# Minibinder substitutions against the glycine cleavage system transcriptional repressor

This site on the glycine cleavage system transcriptional repressor poses a problem of mixed chemistry. Its strands and loops place greasy side chains among threonines, charged residues and backbone groups, so a binder has to cover nonpolar surface without stranding polar atoms. The structures and binding outcomes here are all computed predictions, with no affinity measurements behind them.

Target sequence: MTAFSNHQIVLTAIGEDRPGIVSELTQLVSDCHCNIVDSRIAILGSEFTFTMLLSGDMSAISRIEHTLPTKGMVLGLLTMMKRSTTRHTESEFCAGYTLEYTGIDTPGTLSKVTRYFADNNISICSLKSDTYDEEVDTKMRCEIEFNIPVDVDIDQFKISFENLSHTLNVDYIFKRIR

Starting 68-residue minibinder: SDEEEYERGARLLGISVEQLKEILAAMAEAGVFDEDEPFIFSGPEATEEGRRLFLELMQEQIEAYRRR

Structure prediction before any mutation:
């Protein structure tokens, strides 16, 4: 009897961000009896995208494959699905944080910040970014939620980010949220 | 067919078929998903912002899986 999943699927969805969109999707996942192994959400302006790695037995994977397209159309989401290598890997975490930064909207700033996280082996859980006008300048604001693995020194991470922030000419603040 | 699915995905994302194939191949090489399973795309065409988010997140995922 299949009591433990040996199948995984990657789902990516893209569309307009609005209240309740994530909970609609996680409810669908739960209704299909899939487990969420990992998920990532990013918001840029009025658009969001999410990626989930799900696990389940063959029936559960089949249910999400057959139901997500219809639900996605109702929600206005472009979706992609593909089955994945069965792996059971989870990172251990000691704390959750947010980083918020603001500055002049300069091409490449977001990529450099996300590269910094990747270089430090820290996955982003949530990313929201938008722009706004202030007199003659277009400014941007980004908020990143992330978890710190138990083997990462958060103080050193913050110190090194300070150096990056000067290069990017952004103001920032870290806040612990767990 | 696989080629038709690549063409649909590329159209929906607003990128070239070659670019989509490169991204998906890199994801498979990194071990994000099984190489021999089909892709399933559906839904409306992405906006410019949605396309940019997709490309950024897929690249981050590729890099994260390569470090595993």
């Amino acid at each position: 009897m299949t009591a433990f999943s040996n199948h995984q699927i990657v789902l990516t969805a893209i569309g307009e961000d609005r209240p309740g969109i994530v909970s609609e999707l996680t409810q669908l996942v739960s209704d299909c009896h899939c487990n969420i192994v990992d998920s990532r959400i990013a918001i840029l302006g009025s658009e969001f995208t999410f990626t989930m790695l799900l696990s389940g037995d063959m029936s559960a994977i089949s249910r999400i494959e057959h139901t997500l397209p219809t639900k996605g159309m109702v929600l206005g989401l472009l979706t992609m699905m593909k089955r994945s290598t069965t792996r059971h890997t989870e990172s251990e975490f000691c704390a959750g944080y947010t980083l918020e930064y603001t500055g002049i909207d300069t091409p490449g700033t977001l990529s450099k910040v996300t590269r910094y996280f990747a270089d430090n082996n820290i996955s982003i859980c949530s990313l929201k970014s938008d722009t706004y006008d202030e007199e003659v300048d277009t400014k941007m604001r980004c908020e990143i939620e992330f978890n710190i693995p138990v083997d990462v020194d958060i103080d050193q991470f913050k110190i090194s980010f300070e150096n990056l922030s000067h290069t990017l000419n952004v103001d920032y603040i870290f806040k612990r949220i767990r | 067919s696989d080629e038709e699915e690549y063409e649909r995905g590329a159209r929906l994302l607003g990128i070239s078929v070659e670019q989509l194939k490169e991204i998906l191949a890199a994801m498979a090489e990194a071990g994000v998903f099984d190489e021999d399973e089909p892709f399933i795309f559906s839904g409306p065409e992405a906006t410019e912002e949605g396309r940019r988010l997709f490309l950024e997140l897929m690249q981050e995922q590729i890099e994260a899986y390569r470090r595993r």

Every substitution is in the binder, and each mutant is compared with the incumbent, the best design so far.

## The outer helices

Y65→I reduces predicted binding. The tyrosine, in the binder's third helix, only grazes target L53, and the mutant cannot be placed reliably. So faint a contact does not explain the loss.

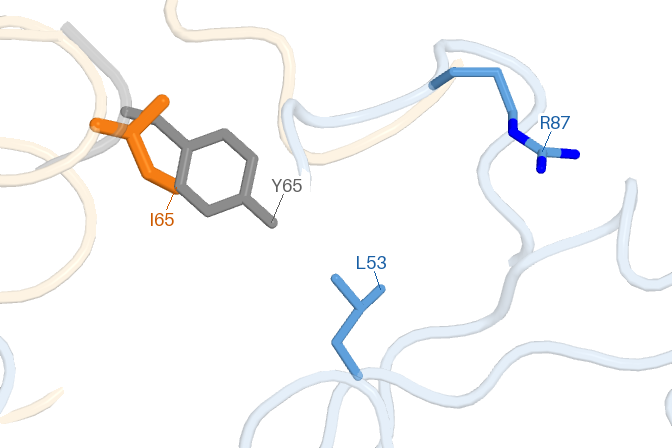
Y65→I near target L53 and R87, with the old side chain gray, the new one orange and target residues blue. Only one of the repeated predictions is pictured each time, with dashes for its possible hydrogen bonds; the description keeps to bonds found in a majority of the models.

L13→G is far inferior by the score. The leucine rests against target L78 from the first helix, whereas the mutant's pose is uncertain. Glycine removes that hydrophobic cover and may also loosen the helix.

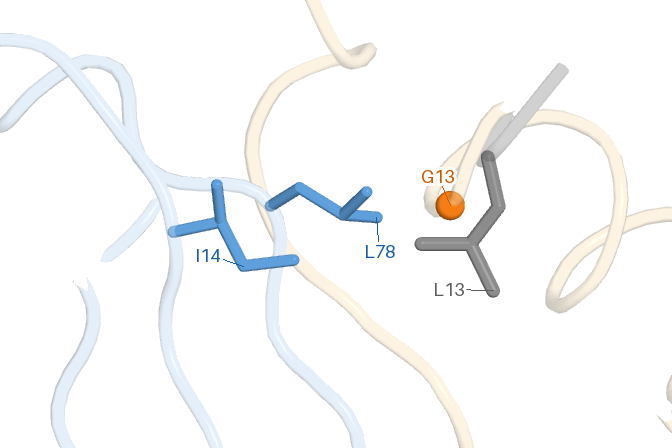
L13→G, laid onto the earlier pose, with target I14 and L78.

## The loop, the strand and the third helix

With F39→V, predicted binding is greatly improved. The phenylalanine meets target K82, while valine reaches both M80 and K82. Binder F54 also gains target M80, and binder L57 gains target R40, although binder V32 loses a backbone hydrogen bond to target S84. The smaller side chain may let the surfaces settle closer. This mutant becomes the incumbent.

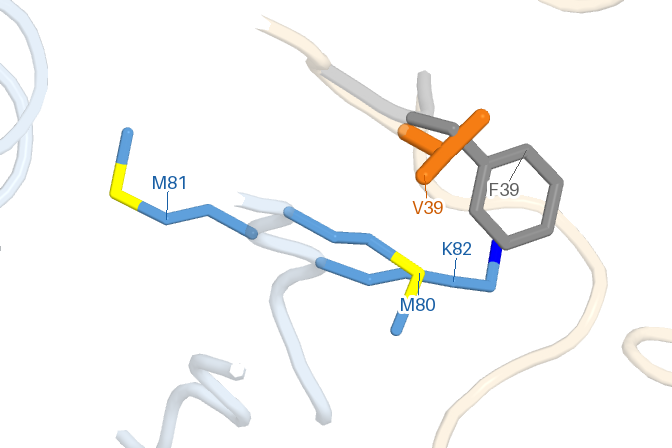
F39→V beside target M80, M81 and K82.

Y65→F leaves predicted binding essentially unchanged. In the incumbent, the tyrosine hydrogen-bonds to target D38 and leans on target H88. Phenylalanine keeps only the H88 contact, suggesting that the hydroxyl is dispensable. The tyrosine stays.

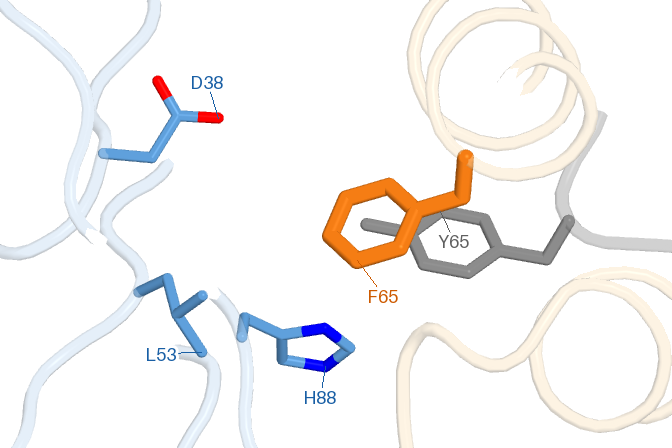
Y65→F with target D38, L53 and H88.

I40→R is superior by the score. Both residues pair their backbone with target M81, but arginine adds a salt bridge to target E65, a plausible source of the gain. The substitution is carried forward.

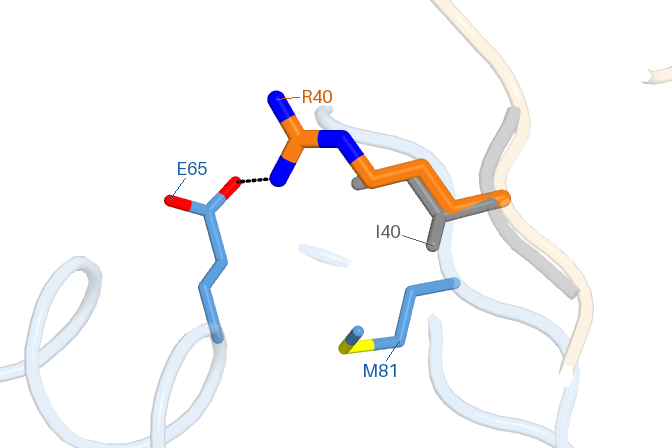
I40→R with target E65 and M81.

Together, F33→M, G43→T and E60→N sharply reduce predicted binding. In the incumbent, F33 contacts target V10, K82 and S84, G43 skims target M73, L77 and L78, and E60 has no consistent partner. The mutant yields no trustworthy pose, and the loss cannot be assigned to any one change.

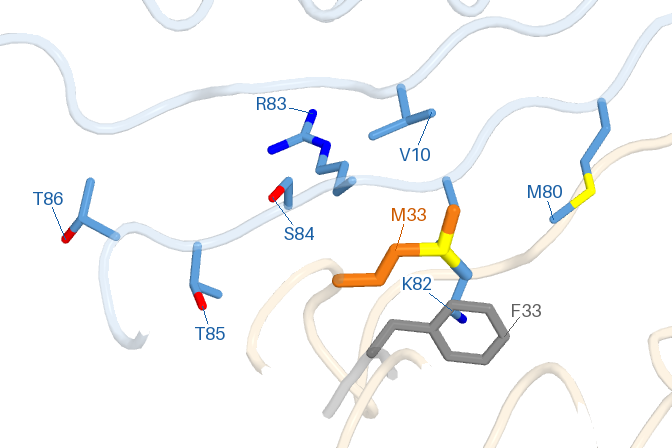
F33→M with target V10, M80 and K82 through T86.

The combination of F33→V, L57→Q and M58→R is far superior by the score. Valine keeps target V10 and K82 but releases S84. Glutamine still lies against target R40 and T49, and both it and the new arginine hydrogen-bond to target T51, where their predecessors made only nonpolar contact. Binder D34 gains backbone pairing with target R83, while hydrogen bonds to target T85 and T79 are lost. All three substitutions enter the incumbent, with the credit undivided.

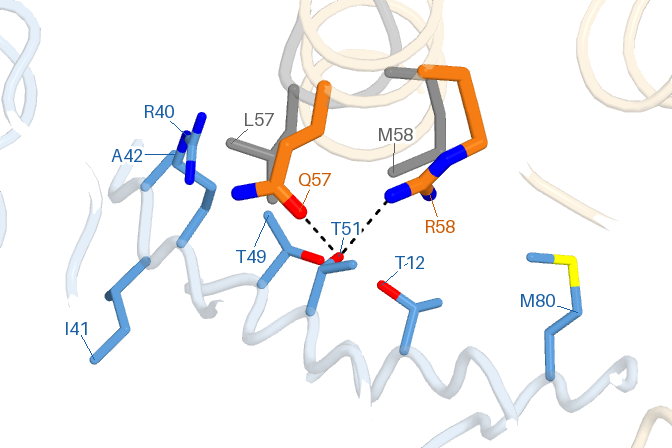
L57→Q and M58→R with target T12, R40, T49 and T51.

Predicted binding is heavily reduced by G31→E, E37→M and R40→K together. Beforehand, G31 brushes the target's S84 loop, E37 engages target K82 and R83, and binder R40 pairs with target M81. The mutant's placement is unresolved, so which change does the harm is unclear.

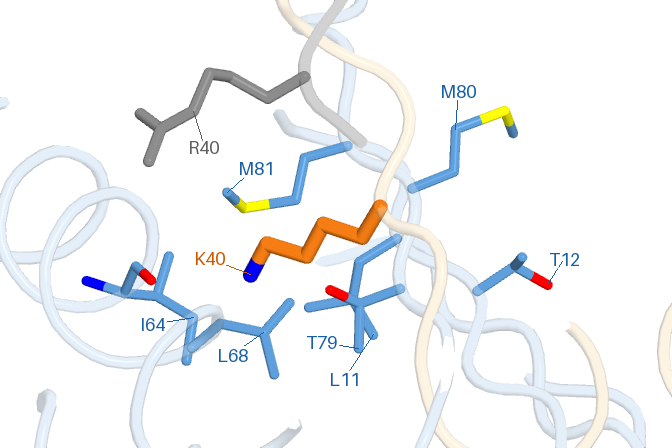
R40→K, laid onto the earlier pose, near target T79, M80 and M81.

E60→A makes no real difference to predicted binding. The glutamate now forms a salt bridge with target R40, which alanine gives up, and binder Q57 loses its hydrogen bond to target T51. Neither interaction appears essential. The incumbent stands.

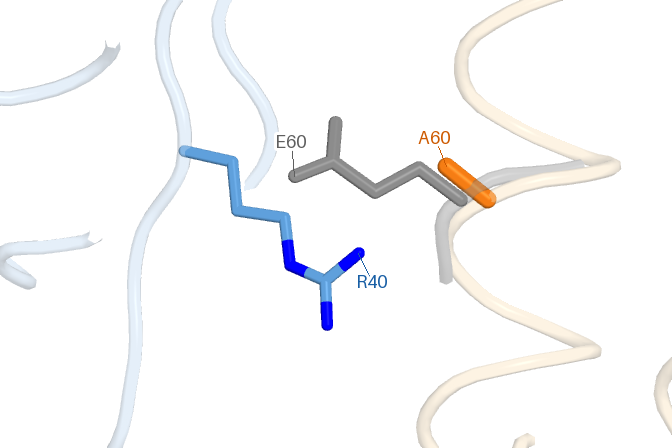
E60→A opposite target R40.

Restoring the starting residues with V33→F, V39→F and Q57→L gives a mutant far inferior by the score. Both phenylalanines touch target K82, but position 33 loses target V10 and position 39 loses target M80. Leucine cannot hydrogen-bond to target T51, and binder R68 comes close to the like charge of target R40. The result fits a preference for compact loop residues without isolating it.

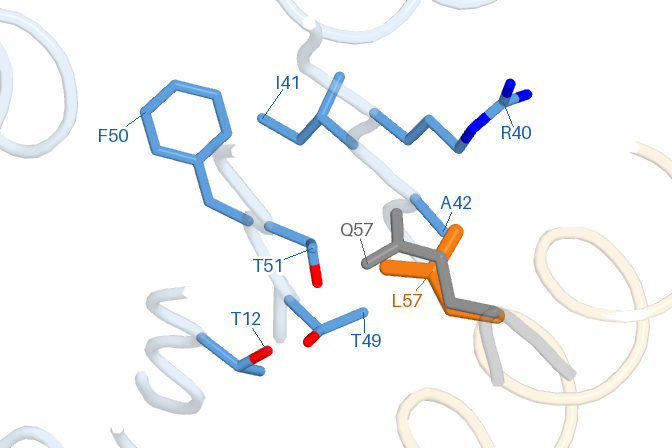
Q57→L with target R40, A42, T49 and T51.

## The helix face and its neighbours

L53→Q reduces predicted binding severely. The binder's leucine nestles among target A42, I43, L44, E47, F48 and T49, and the mutant has no dependable pose. Burying a polar amide in this largely nonpolar patch is probably costly.

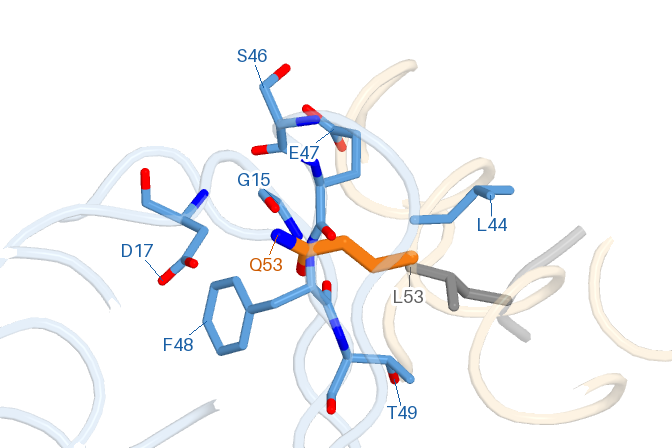
L53→Q, laid onto the earlier pose, near target L44, E47, F48 and T49.

After Q57→A, predicted binding is about the same. Alanine drops the contact with target R40 and the hydrogen bond to T51, and scarcely reaches T49. Binder R58 gains target T12 and binder R68 forms a salt bridge with target D38, perhaps compensating. Glutamine is retained, though it looks unlikely to be the sole reason for the earlier gain.

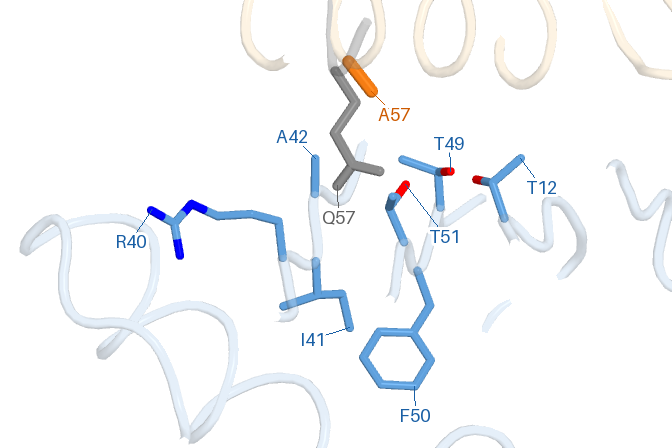
Q57→A with target R40, A42, T49 and T51.

L13→F is level with the incumbent by the score. The ring keeps target L78 and adds I14, but binder F54 loses target T12 and binder Q57 loses its bond to target T51. Either hydrophobic residue seems adequate, and leucine remains.

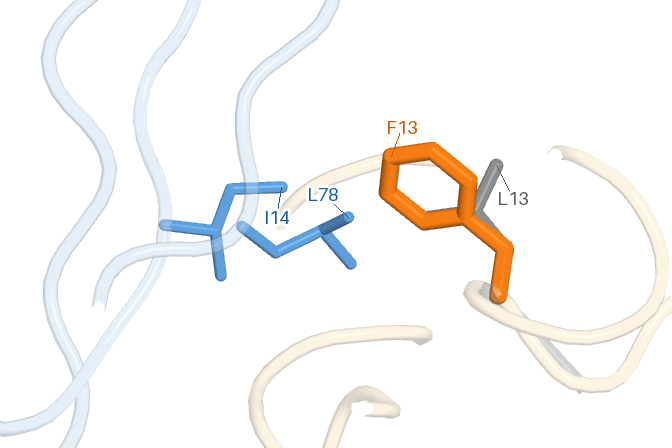
L13→F against target I14 and L78.

## The loops and the edges of the site

Predicted binding is much reduced with E37→L. Leucine preserves both the backbone hydrogen bond to target K82 and the contact with R83, so local contacts do not explain the drop. An acid may simply suit these basic neighbours better. Elsewhere, binder D34 loses target S84 and the salt bridge from binder E60 to target R40 disappears.

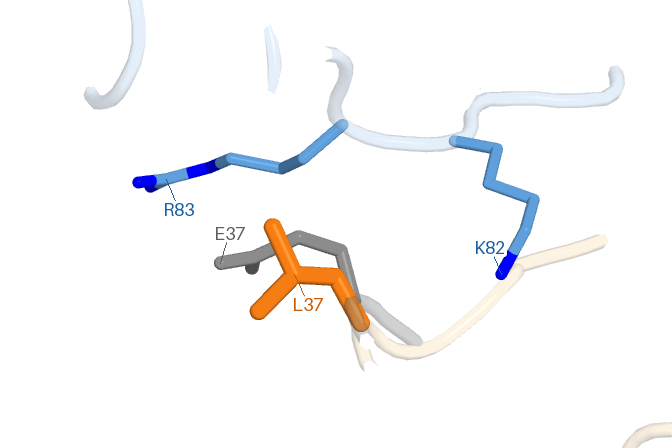
E37→L with target K82 and R83, the old binder laid onto the new pose.

The mutant carrying D34→Q, P44→A and G50→A is inferior by the score. Glutamine keeps the aspartate's contacts and adds a hydrogen bond to the target S84 backbone. A44 trades proline's contacts with target G76 and L77 for backbone pairing with L77, while position 50 still only skirts target I14 and E47. Binder T47 loses its hydrogen bond to target E47. The added bonds evidently do not offset the costs, whose source is not isolated.

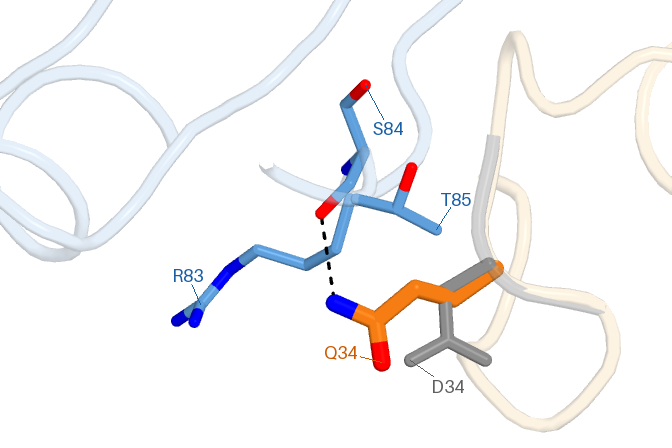
D34→Q beside target R83, S84 and T85.

G50→Y greatly reduces predicted binding. Unlike glycine, tyrosine presses against target I14, G15 and E47 and hydrogen-bonds to the E16 backbone. However, binder T47 loses target E47 and binder E49 loses target L44, suggesting that the ring wedges this end of the helix away.

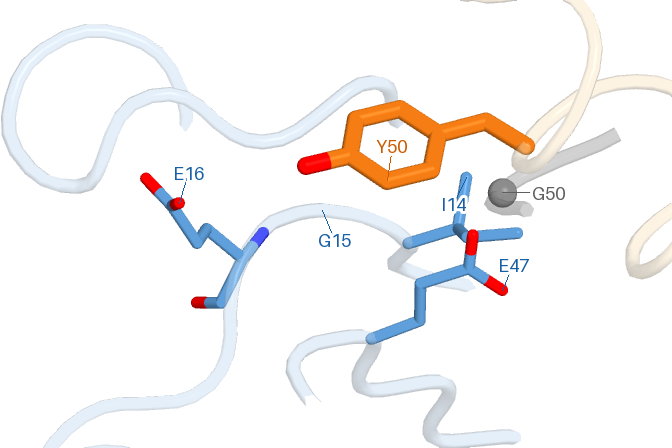
G50→Y with target I14, G15, E16 and E47.

By the score, L24→W is far inferior. The second-helix leucine hardly reaches target K82, whereas tryptophan makes firm contact. New hydrogen bonds appear elsewhere, but binder V39, R40 and F54 lose their packing against target M80, M81 and T12, respectively. The bulky indole probably disturbs the central fit.

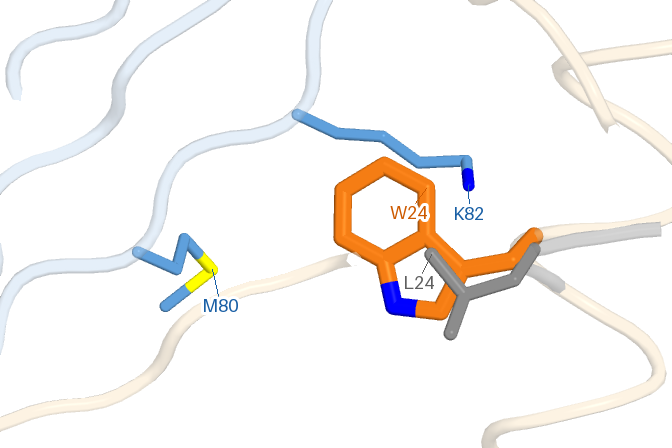
L24→W near target M80 and K82.

For R58→K, predicted binding is effectively unchanged. Lysine keeps the hydrogen bond to target T51 and adds one to T12, while binder E60 loses its salt bridge. Either long, basic donor seems to serve, and the incumbent keeps arginine.

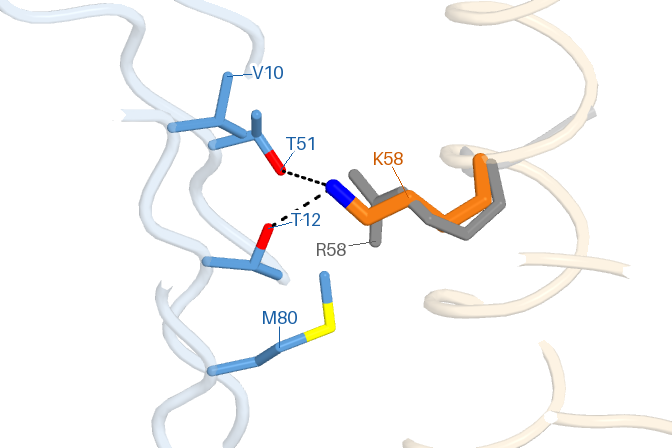
R58→K with target V10, T12, T51 and M80.

## The whole interface

The best design carries F33→V, F39→V, I40→R, L57→Q and M58→R. Its predicted binding is greatly improved over the start, and its interface is modelled with confidence.

Final sequence: SDEEEYERGARLLGISVEQLKEILAAMAEAGVVDEDEPVRFSGPEATEEGRRLFLEQRQEQIEAYRRR

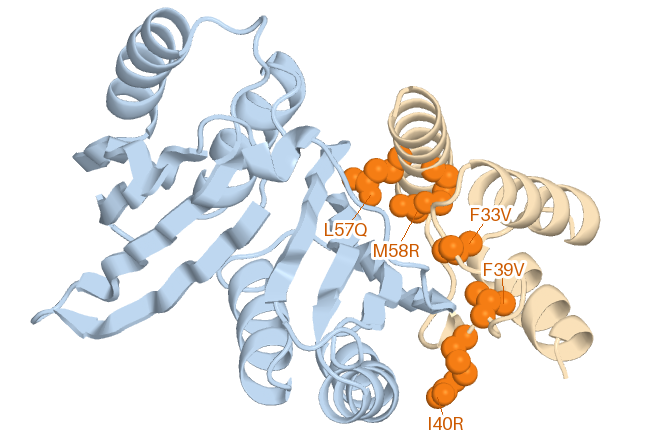
The final complex, with the target pale blue, the binder pale orange and side chains that differ from the start as orange spheres.

The predictions favor a binder strand that pairs through positions 40 and 42 with target M81 and T79, flanked by hydrophobic anchors. These are binder L53 on the patch around target A42 and L44, binder F54 against target T12, I14 and M80, and leucine or phenylalanine at 13 over target L78. In the loop, they favor valine at 39 and, less certainly, at 33, with glutamate at 37 beside target K82 and R83. Arginine is preferred to isoleucine at 40, although its salt bridge to target E65 is absent from the final model.

Arginine or lysine at 58 suits target T51, while positions 57 and 60 each tolerate alanine, and 65 seems to prefer an aromatic ring. The changes to avoid are glycine at 13, a polar amide at 53, leucine at 37, and large rings at 24 or 50, where new contacts are predicted to come at the expense of the existing fit.